The target was the energy transducer TonB from Methylococcaceae.

Target sequence: MSRVEPRYPFRAAARGIEGWVEIDITVSPAGTVSDARVVDASPEGIFDRAALEAIRQWRFKPAFRDGRAVEQQATQIVRFRLKKRR

Starting minibinder sequence: GYDPEDVEEEYYGENENEDLRARIFFDLDEETARIEVYRKDENGEAKLDKSKTVPLSDLLIKDDDQISFSIYDAGDGYELIIKHGENNSTVVRI

This is the structural model for those sequences.
């Protein structure tokens, strides 16, 4: 499994806003993300686009059934965190 | 104290000197970005080496841009590369 880190929305970074996006995905037999749909997010509407742009570049190990790679469904959470000064 | 304006992003440069850490502090009231560059010492502790404050307008970041950044040792200072929007980069010399 290979994960591309999402870029941060500037508006959120500048305002110290963190969050997450929950995405239902379809993983193709080739291990690529063939479909992605936001099903929940916090805060709403802030990180959706950044999360989708990142997850569409993710790569998964394919699922196998009877020795053949098959399509699979999964839910992923893409998180947005900033480090805080101490 | 909780202060959301102290929020920062960190990236390590990809070069033979992987001891670098950069922090960017945005200040929307002053319209500035303060950039701090840390170098790890022989004990692995990150120590502040240089900082620079630039106007946000110098970075060319649009409000709806997504951003990432990298920090590199330039020999006589540092280069911060801010990738923003779809195909844009801004270089800040520090």
């Amino acid at each position: 499994m290979s994960r591309v880190e999402p870029r941060y929305p500037f508006r959120a970074a500048a305002r110290g806003i963190e969050g997450w996006v929950e995405i239902d995905i379809t993983v193709s037999p080739a291990g690529t993300v063939s479909d992605a749909r936001v099903v929940d997010a916090s805060p709403e509407g802030i990180f959706d686009r950044a999360a989708l742009e990142a997850i569409r570049q993710w790569r998964f190990k394919p699922a196998f059934r009877d020795g053949r790679a098959v399509e699979q469904q999964a839910t992923q959470i893409v998180r947005f965190r900033l480090k805080k000064r101490r | 104290g909780y202060d959301p304006e102290d929020v920062e992003e960190e990236y390590y440069g990809e070069n033979e000197n992987e001891d670098l850490r950069a922090r960017i502090f945005f200040d929307l009231d002053e319209e500035t970005a303060r950039i701090e560059v840390y170098r790890k010492d022989e004990n692995g502790e990150a120590k502040l080496d240089k900082s620079k404050t630039v106007p946000l307008s110098d970075l060319l970041i649009k409000d709806d841009d997504q951003i990432s950044f990298s920090i590199y040792d330039a020999g006589d200072g540092y280069e911060l590369i801010i990738k923003h929007g779809e195909n844009n980069s801004t270089v800040v010399r520090i």

All structures and binding effects were computed rather than measured, and may be mistaken.

## Mutant 1: E9->L, E36->W and K62->V

In the starting design, the first parent, binder E9 lay against target L82, E36 formed a salt bridge with target R85, and K62 grazed target F10. The modelled complex suggested that E9->L, E36->W and K62->V together left binding about unchanged, and the parent was kept. L9 reached target Y8 and A13 as well as L82, while target R85 lost its contact with binder F25 and paired with binder E8 instead of E36. Gains and losses may have cancelled.

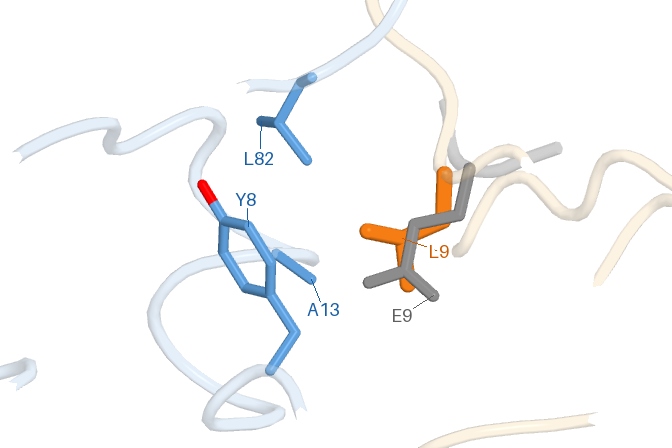
E9->L beside target Y8, A13 and L82, with the old side chain gray, the new one orange and target residues blue. Dashes in these pictures mark polar contacts in a single prediction; the text follows the consensus of the predictions, so the two can differ.

## Mutant 2: L28->I

L28->I altered a binder loop residue that rested on A14 and R15 in a target helix. Predicted engagement fell relative to the parent. I28 only brushed target A14, suggesting that a side chain branched nearer the backbone could not reach the helix as leucine did.

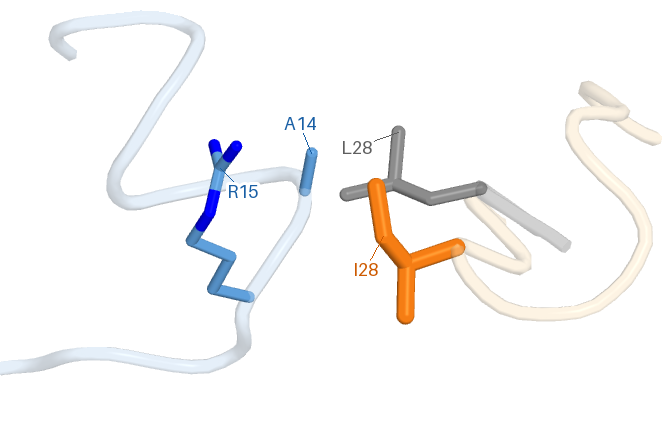
L28->I beside target A14 and R15.

## Mutant 3: I67->E

I67->E replaced a binder strand residue that shared a backbone hydrogen bond with target Y8 and lay against target F10. The mutant was expected to bind far less avidly than the parent. No reliable complex emerged, plausibly because burying a carboxylate against a phenyl ring is costly.

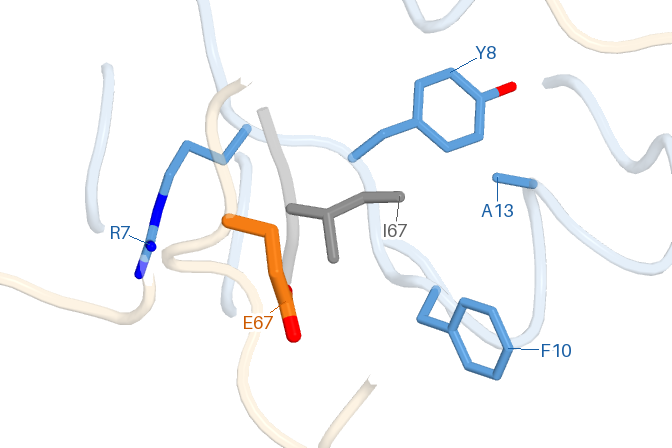
I67->E, laid onto the parent's pose, with target R7, Y8, F10 and A13.

## Mutant 4: K83->M

Binder K83, on a strand, made only glancing contact with target R7. Given K83->M, the binder was predicted to bind no differently, and the parent was retained. Methionine stayed equally peripheral, so the charge here probably mattered little.

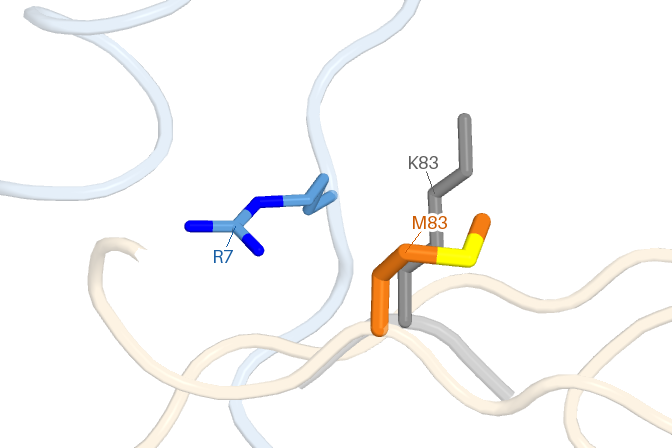
Binder K83->M near target R7.

## Mutant 5: G1->S

The binder's N-terminal glycine had no lasting contact with the target. With G1->S, predicted binding went up, and this mutant became the parent. Serine made no lasting contact either. Binder Q66 now met target R49, but it had also done so in mutant 1, so the contacts did not readily explain the gain.

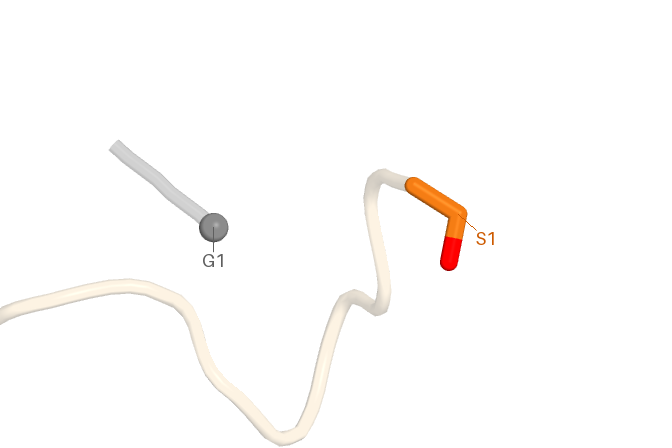
G1->S, with the old binder laid onto the new pose and no target residue close enough to draw.

## Mutant 6: E14->D

E14->D shortened a binder strand residue that skimmed target K83. The substitution was predicted to be detrimental. D14 had no persistent target contact, and a salt bridge between binder D63 and target R15 disappeared elsewhere, so the penalty may have been indirect.

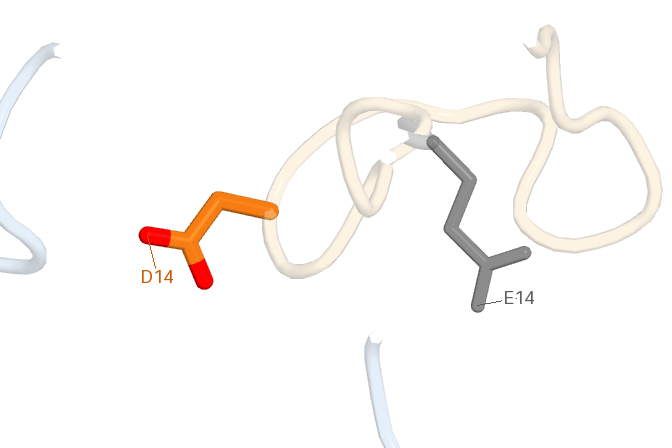
E14->D, with the old binder laid onto the new pose and no target residue within drawing range.

## Mutant 7: E9->N

In this parent, binder loop residue E9 shared a backbone hydrogen bond with target R85. Modelling suggested that E9->N loosened binding. N9 scarcely reached R85, and binder Q66 left target R49, although binder Y11 gained a hydrogen bond to the backbone of target K84. Since asparagine can form the same backbone bonds as glutamate, the loop may have rearranged.

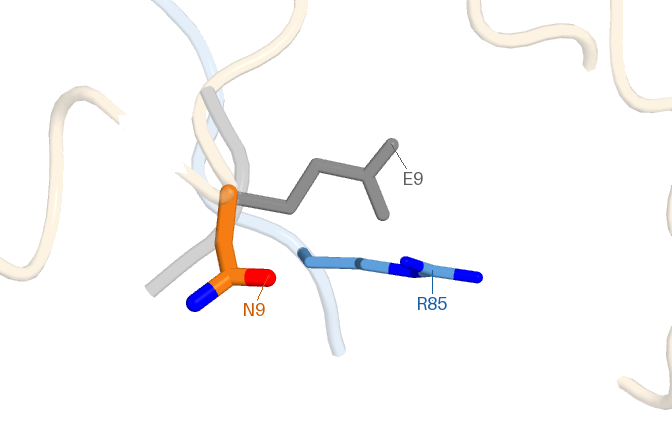
E9->N beside target R85.

## Mutant 8: D63->W

D63->W replaced the binder loop aspartate that paired with target R15. Computed engagement was reduced relative to the parent. The tryptophan spread over target F10, R11 and R15, and binder D64 gained a salt bridge with target R11, but binder L28 lost its hold on R15. The bulky ring may have disturbed existing packing.

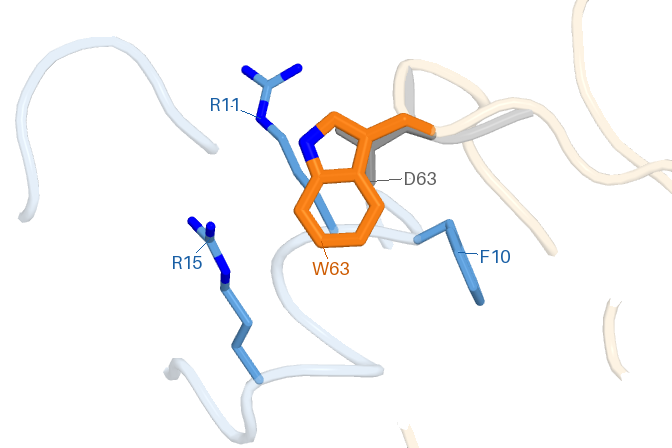
D63->W among target F10, R11 and R15.

## Mutant 9: Q66->L

Binder loop residue Q66 lay among target R7, R49 and A50. The binder with Q66->L was expected to bind far more avidly, and it became the parent. L66 kept those neighbours, added target P9 and made a hydrogen bond from its backbone to target R7, while binder I67 settled against target Y8. Leucine probably suited a surface formed by proline, alanine and the aliphatic stems of arginines better than a polar amide did.

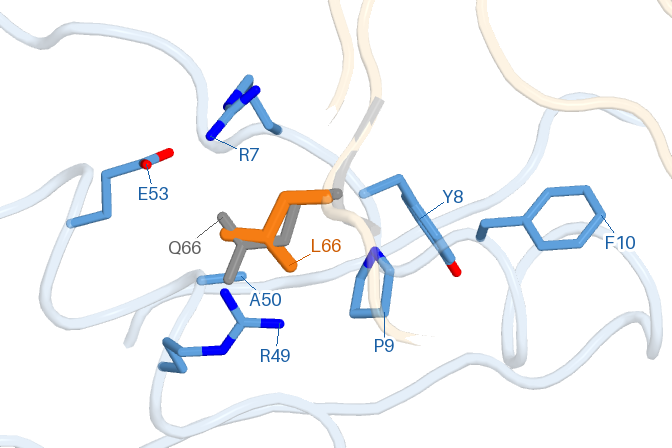
Q66->L with target R7, Y8, P9, F10, R49, A50 and E53.

## Mutant 10: D6->H

Binder loop residue D6 leaned on target R86. Given D6->H, the binder was predicted to bind much as before, and the substitution was not kept. The pose shifted, leaving H6 only lightly touching target A14 and R85. Binder V7 met target A13 and G16, and binder E8 met target K83, perhaps offsetting the lost salt bridge from binder E36 to target R85.

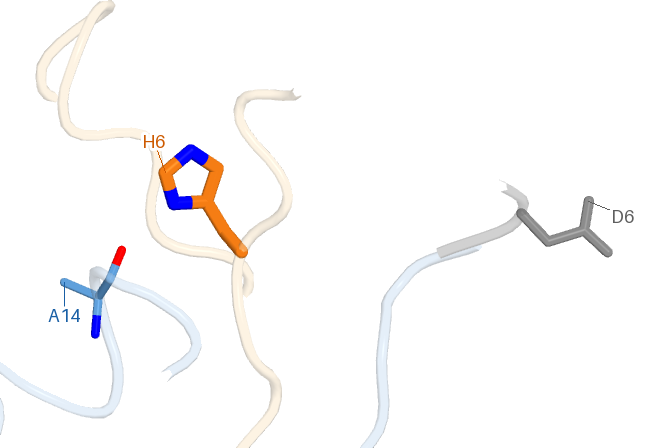
D6->H near target A14, with the old binder laid onto the new pose.

## Mutant 11: E10->L

Binder strand residue E10 contacted target G16 and K84. With E10->L, predicted binding stayed level, and the parent stood. The pose moved and L10 found no stable partner, suggesting that the glutamate's contacts were dispensable in this parent.

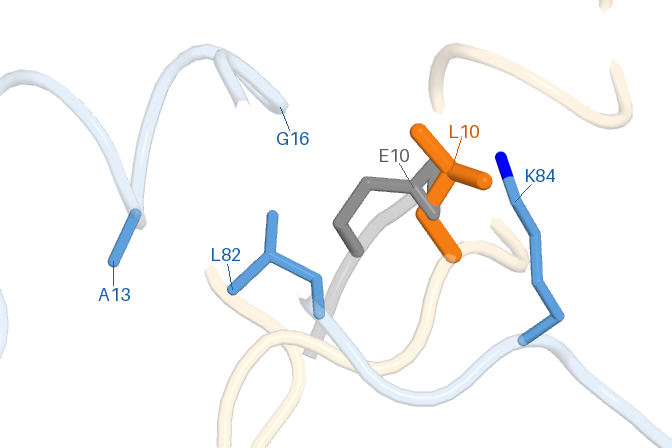
E10->L with target A13, G16, L82 and K84.

## Mutant 12: L28->M, K62->R and G85->P

In the binder's loops, L28 rested on target A14 and R15, K62 grazed target F10, and the G85 backbone hydrogen-bonded to target R7. Together, L28->M, K62->R and G85->P were predicted to be severely detrimental. The binder could not be placed with confidence. Proline may have distorted the loop holding R7, or methionine may have fitted the target helix poorly, but no substitution was isolated.

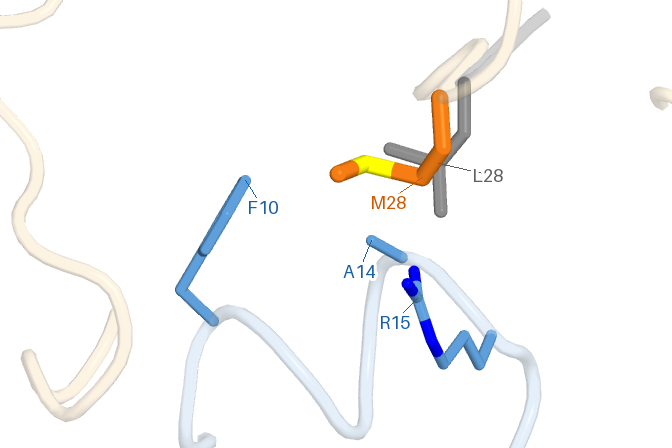
L28->M with target F10, A14 and R15.

## Mutant 13: E14->V

Binder E14 now lay against target K83 and formed a salt bridge with it. The modelled complex suggested that E14->V did not appreciably change binding, so the parent remained. Valine made no sustained target contact, implying that this ion pair contributed little, as is common for salt bridges exposed to water.

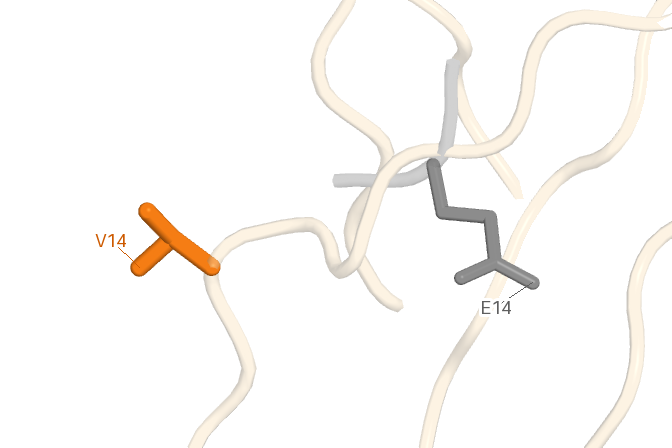
E14->V, with the old binder laid onto the new pose and no target residue near enough to show.

## Mutant 14: D63->P

D63->P removed a binder aspartate that, in this parent, formed a salt bridge with target R11. Predicted engagement was comparable to that of the parent, which was kept. P63 only brushed target F10 and R11. The charge thus seemed dispensable, pointing to bulk as the likelier problem with tryptophan.

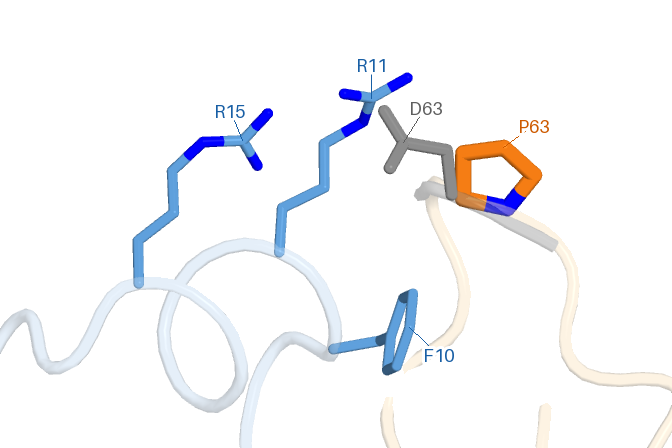
D63->P near target F10, R11 and R15.

## Mutant 15: E10->A, F26->H and K83->E

On the binder's strands, E10 touched target G16 and K84, F26 covered target F10, A13 and A14, and K83 skimmed target R7. With E10->A, F26->H and K83->E, the binder was expected to bind far less avidly. No dependable pose was found. Because binder positions 10 and 83 had tolerated other substitutions, a polar histidine on the nonpolar helix face was the leading suspect, though it was not tested alone.

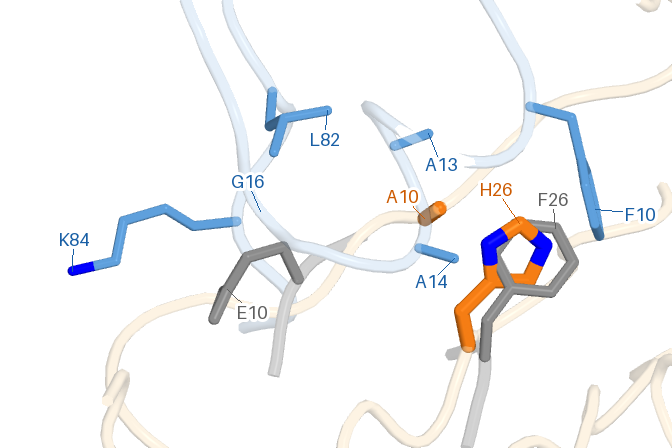
F26->H and E10->A with target F10, A13, A14, G16, L82 and K84.

## Mutant 16: Y11->N

Binder strand residue Y11 lay across target L82 and K83. Given Y11->N, the binder was predicted to bind about equally well, and tyrosine was retained. N11 hydrogen-bonded to the backbone of target K83, which may have compensated for the lost aromatic packing.

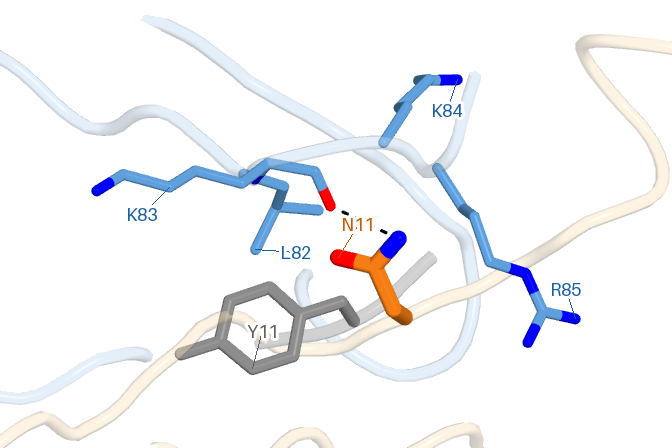
Y11->N beside target L82, K83, K84 and R85.

## Mutant 17: G13->M, R21->L and K83->Y

Binder strand residues G13 and R21 had no lasting target contacts, and binder K83 only grazed target R7. With G13->M, R21->L and K83->Y, predicted binding rose sharply, and all three were carried forward. M13 reached target A13, whereas L21 stayed out of contact and Y83 remained marginal. Binder E10 gained a backbone hydrogen bond and a salt bridge with target R85, and binder Y11 met target G16, although binder I67 no longer pressed against target Y8. Methionine may have filled a gap and steadied the strand pairing, but the gain could not be assigned to one substitution.

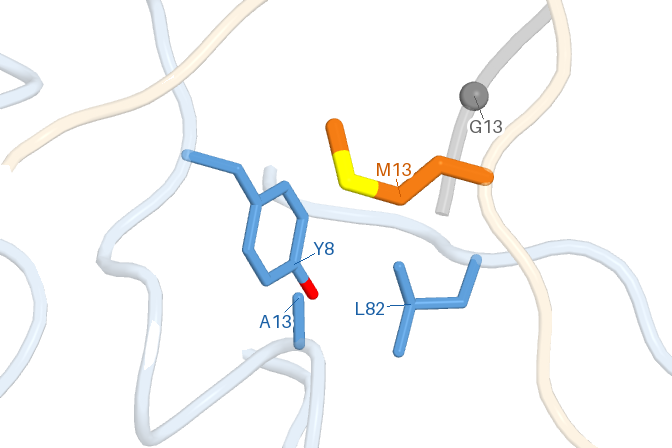
G13->M with target Y8, A13 and L82.

## Mutant 18: Y11->G, E14->L and F25->Y

Binder Y11 contacted target G16, L82 and K84, E14 paired with target K83, and F25 lay against target R85. The combination of Y11->G, E14->L and F25->Y was predicted to be detrimental. G11 kept only faint contacts, L14 touched target K83 without a salt bridge, and Y25 lost target R85, as did the bonds from binder E10 and Y38. A flexible glycine may have loosened the strand, although the added hydroxyl at position 25 could also have displaced R85.

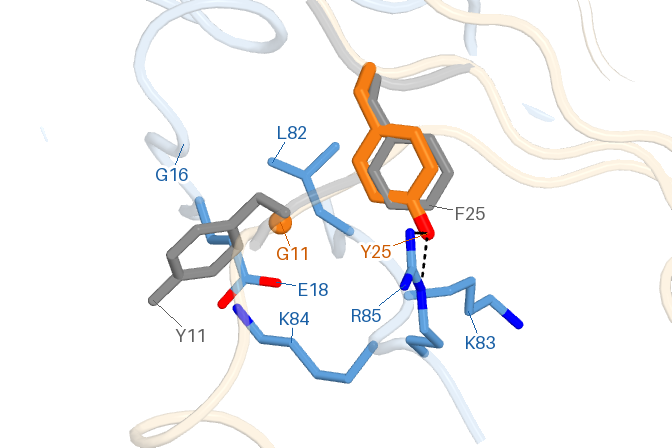
Y11->G and F25->Y with target G16, E18, L82, K83, K84 and R85.

## The final design and the target's preferences

Mutant 17 was the best design overall. It carried G1->S, G13->M, R21->L, Q66->L and K83->Y, and was predicted to bind far better than the starting design, through a confidently modelled interface.

Final sequence: SYDPEDVEEEYYMENENEDLLARIFFDLDEETARIEVYRKDENGEAKLDKSKTVPLSDLLIKDDDLISFSIYDAGDGYELIIYHGENNSTVVRI

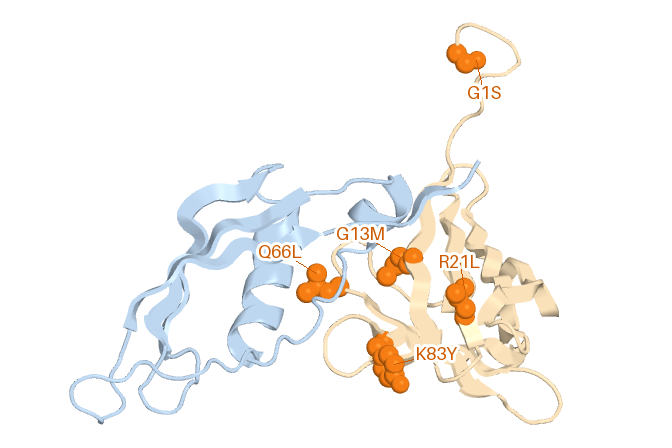
The final complex, with the target pale blue, the binder pale orange and side chains that differ from the start as orange spheres.

The predictions favored nonpolar cover for target F10, A13 and A14, supplied by binder M13, F26, L28, L56, I61 and I67. Shape mattered too, with leucine preferred to isoleucine at binder position 28. The clearest single gain came from leucine at position 66, among target R7, P9, R49 and A50. Backbone hydrogen bonds joined binder residues 64 to 67 and G85 to the same region, while binder E10 and Y12 paired with the target's C-terminal strand. There, the favored design surrounded target R85 with acidic and aromatic side chains from binder E10, E36, Y12, F25 and Y38.

The predictions argued against glutamate at binder position 67, tryptophan at 63, asparagine at 9 and aspartate at 14, although the salt bridges from positions 14 and 63 appeared dispensable. Histidine at 26, proline at 85 and glycine at 11 were also suspect, with less certainty because each was tried only alongside other substitutions.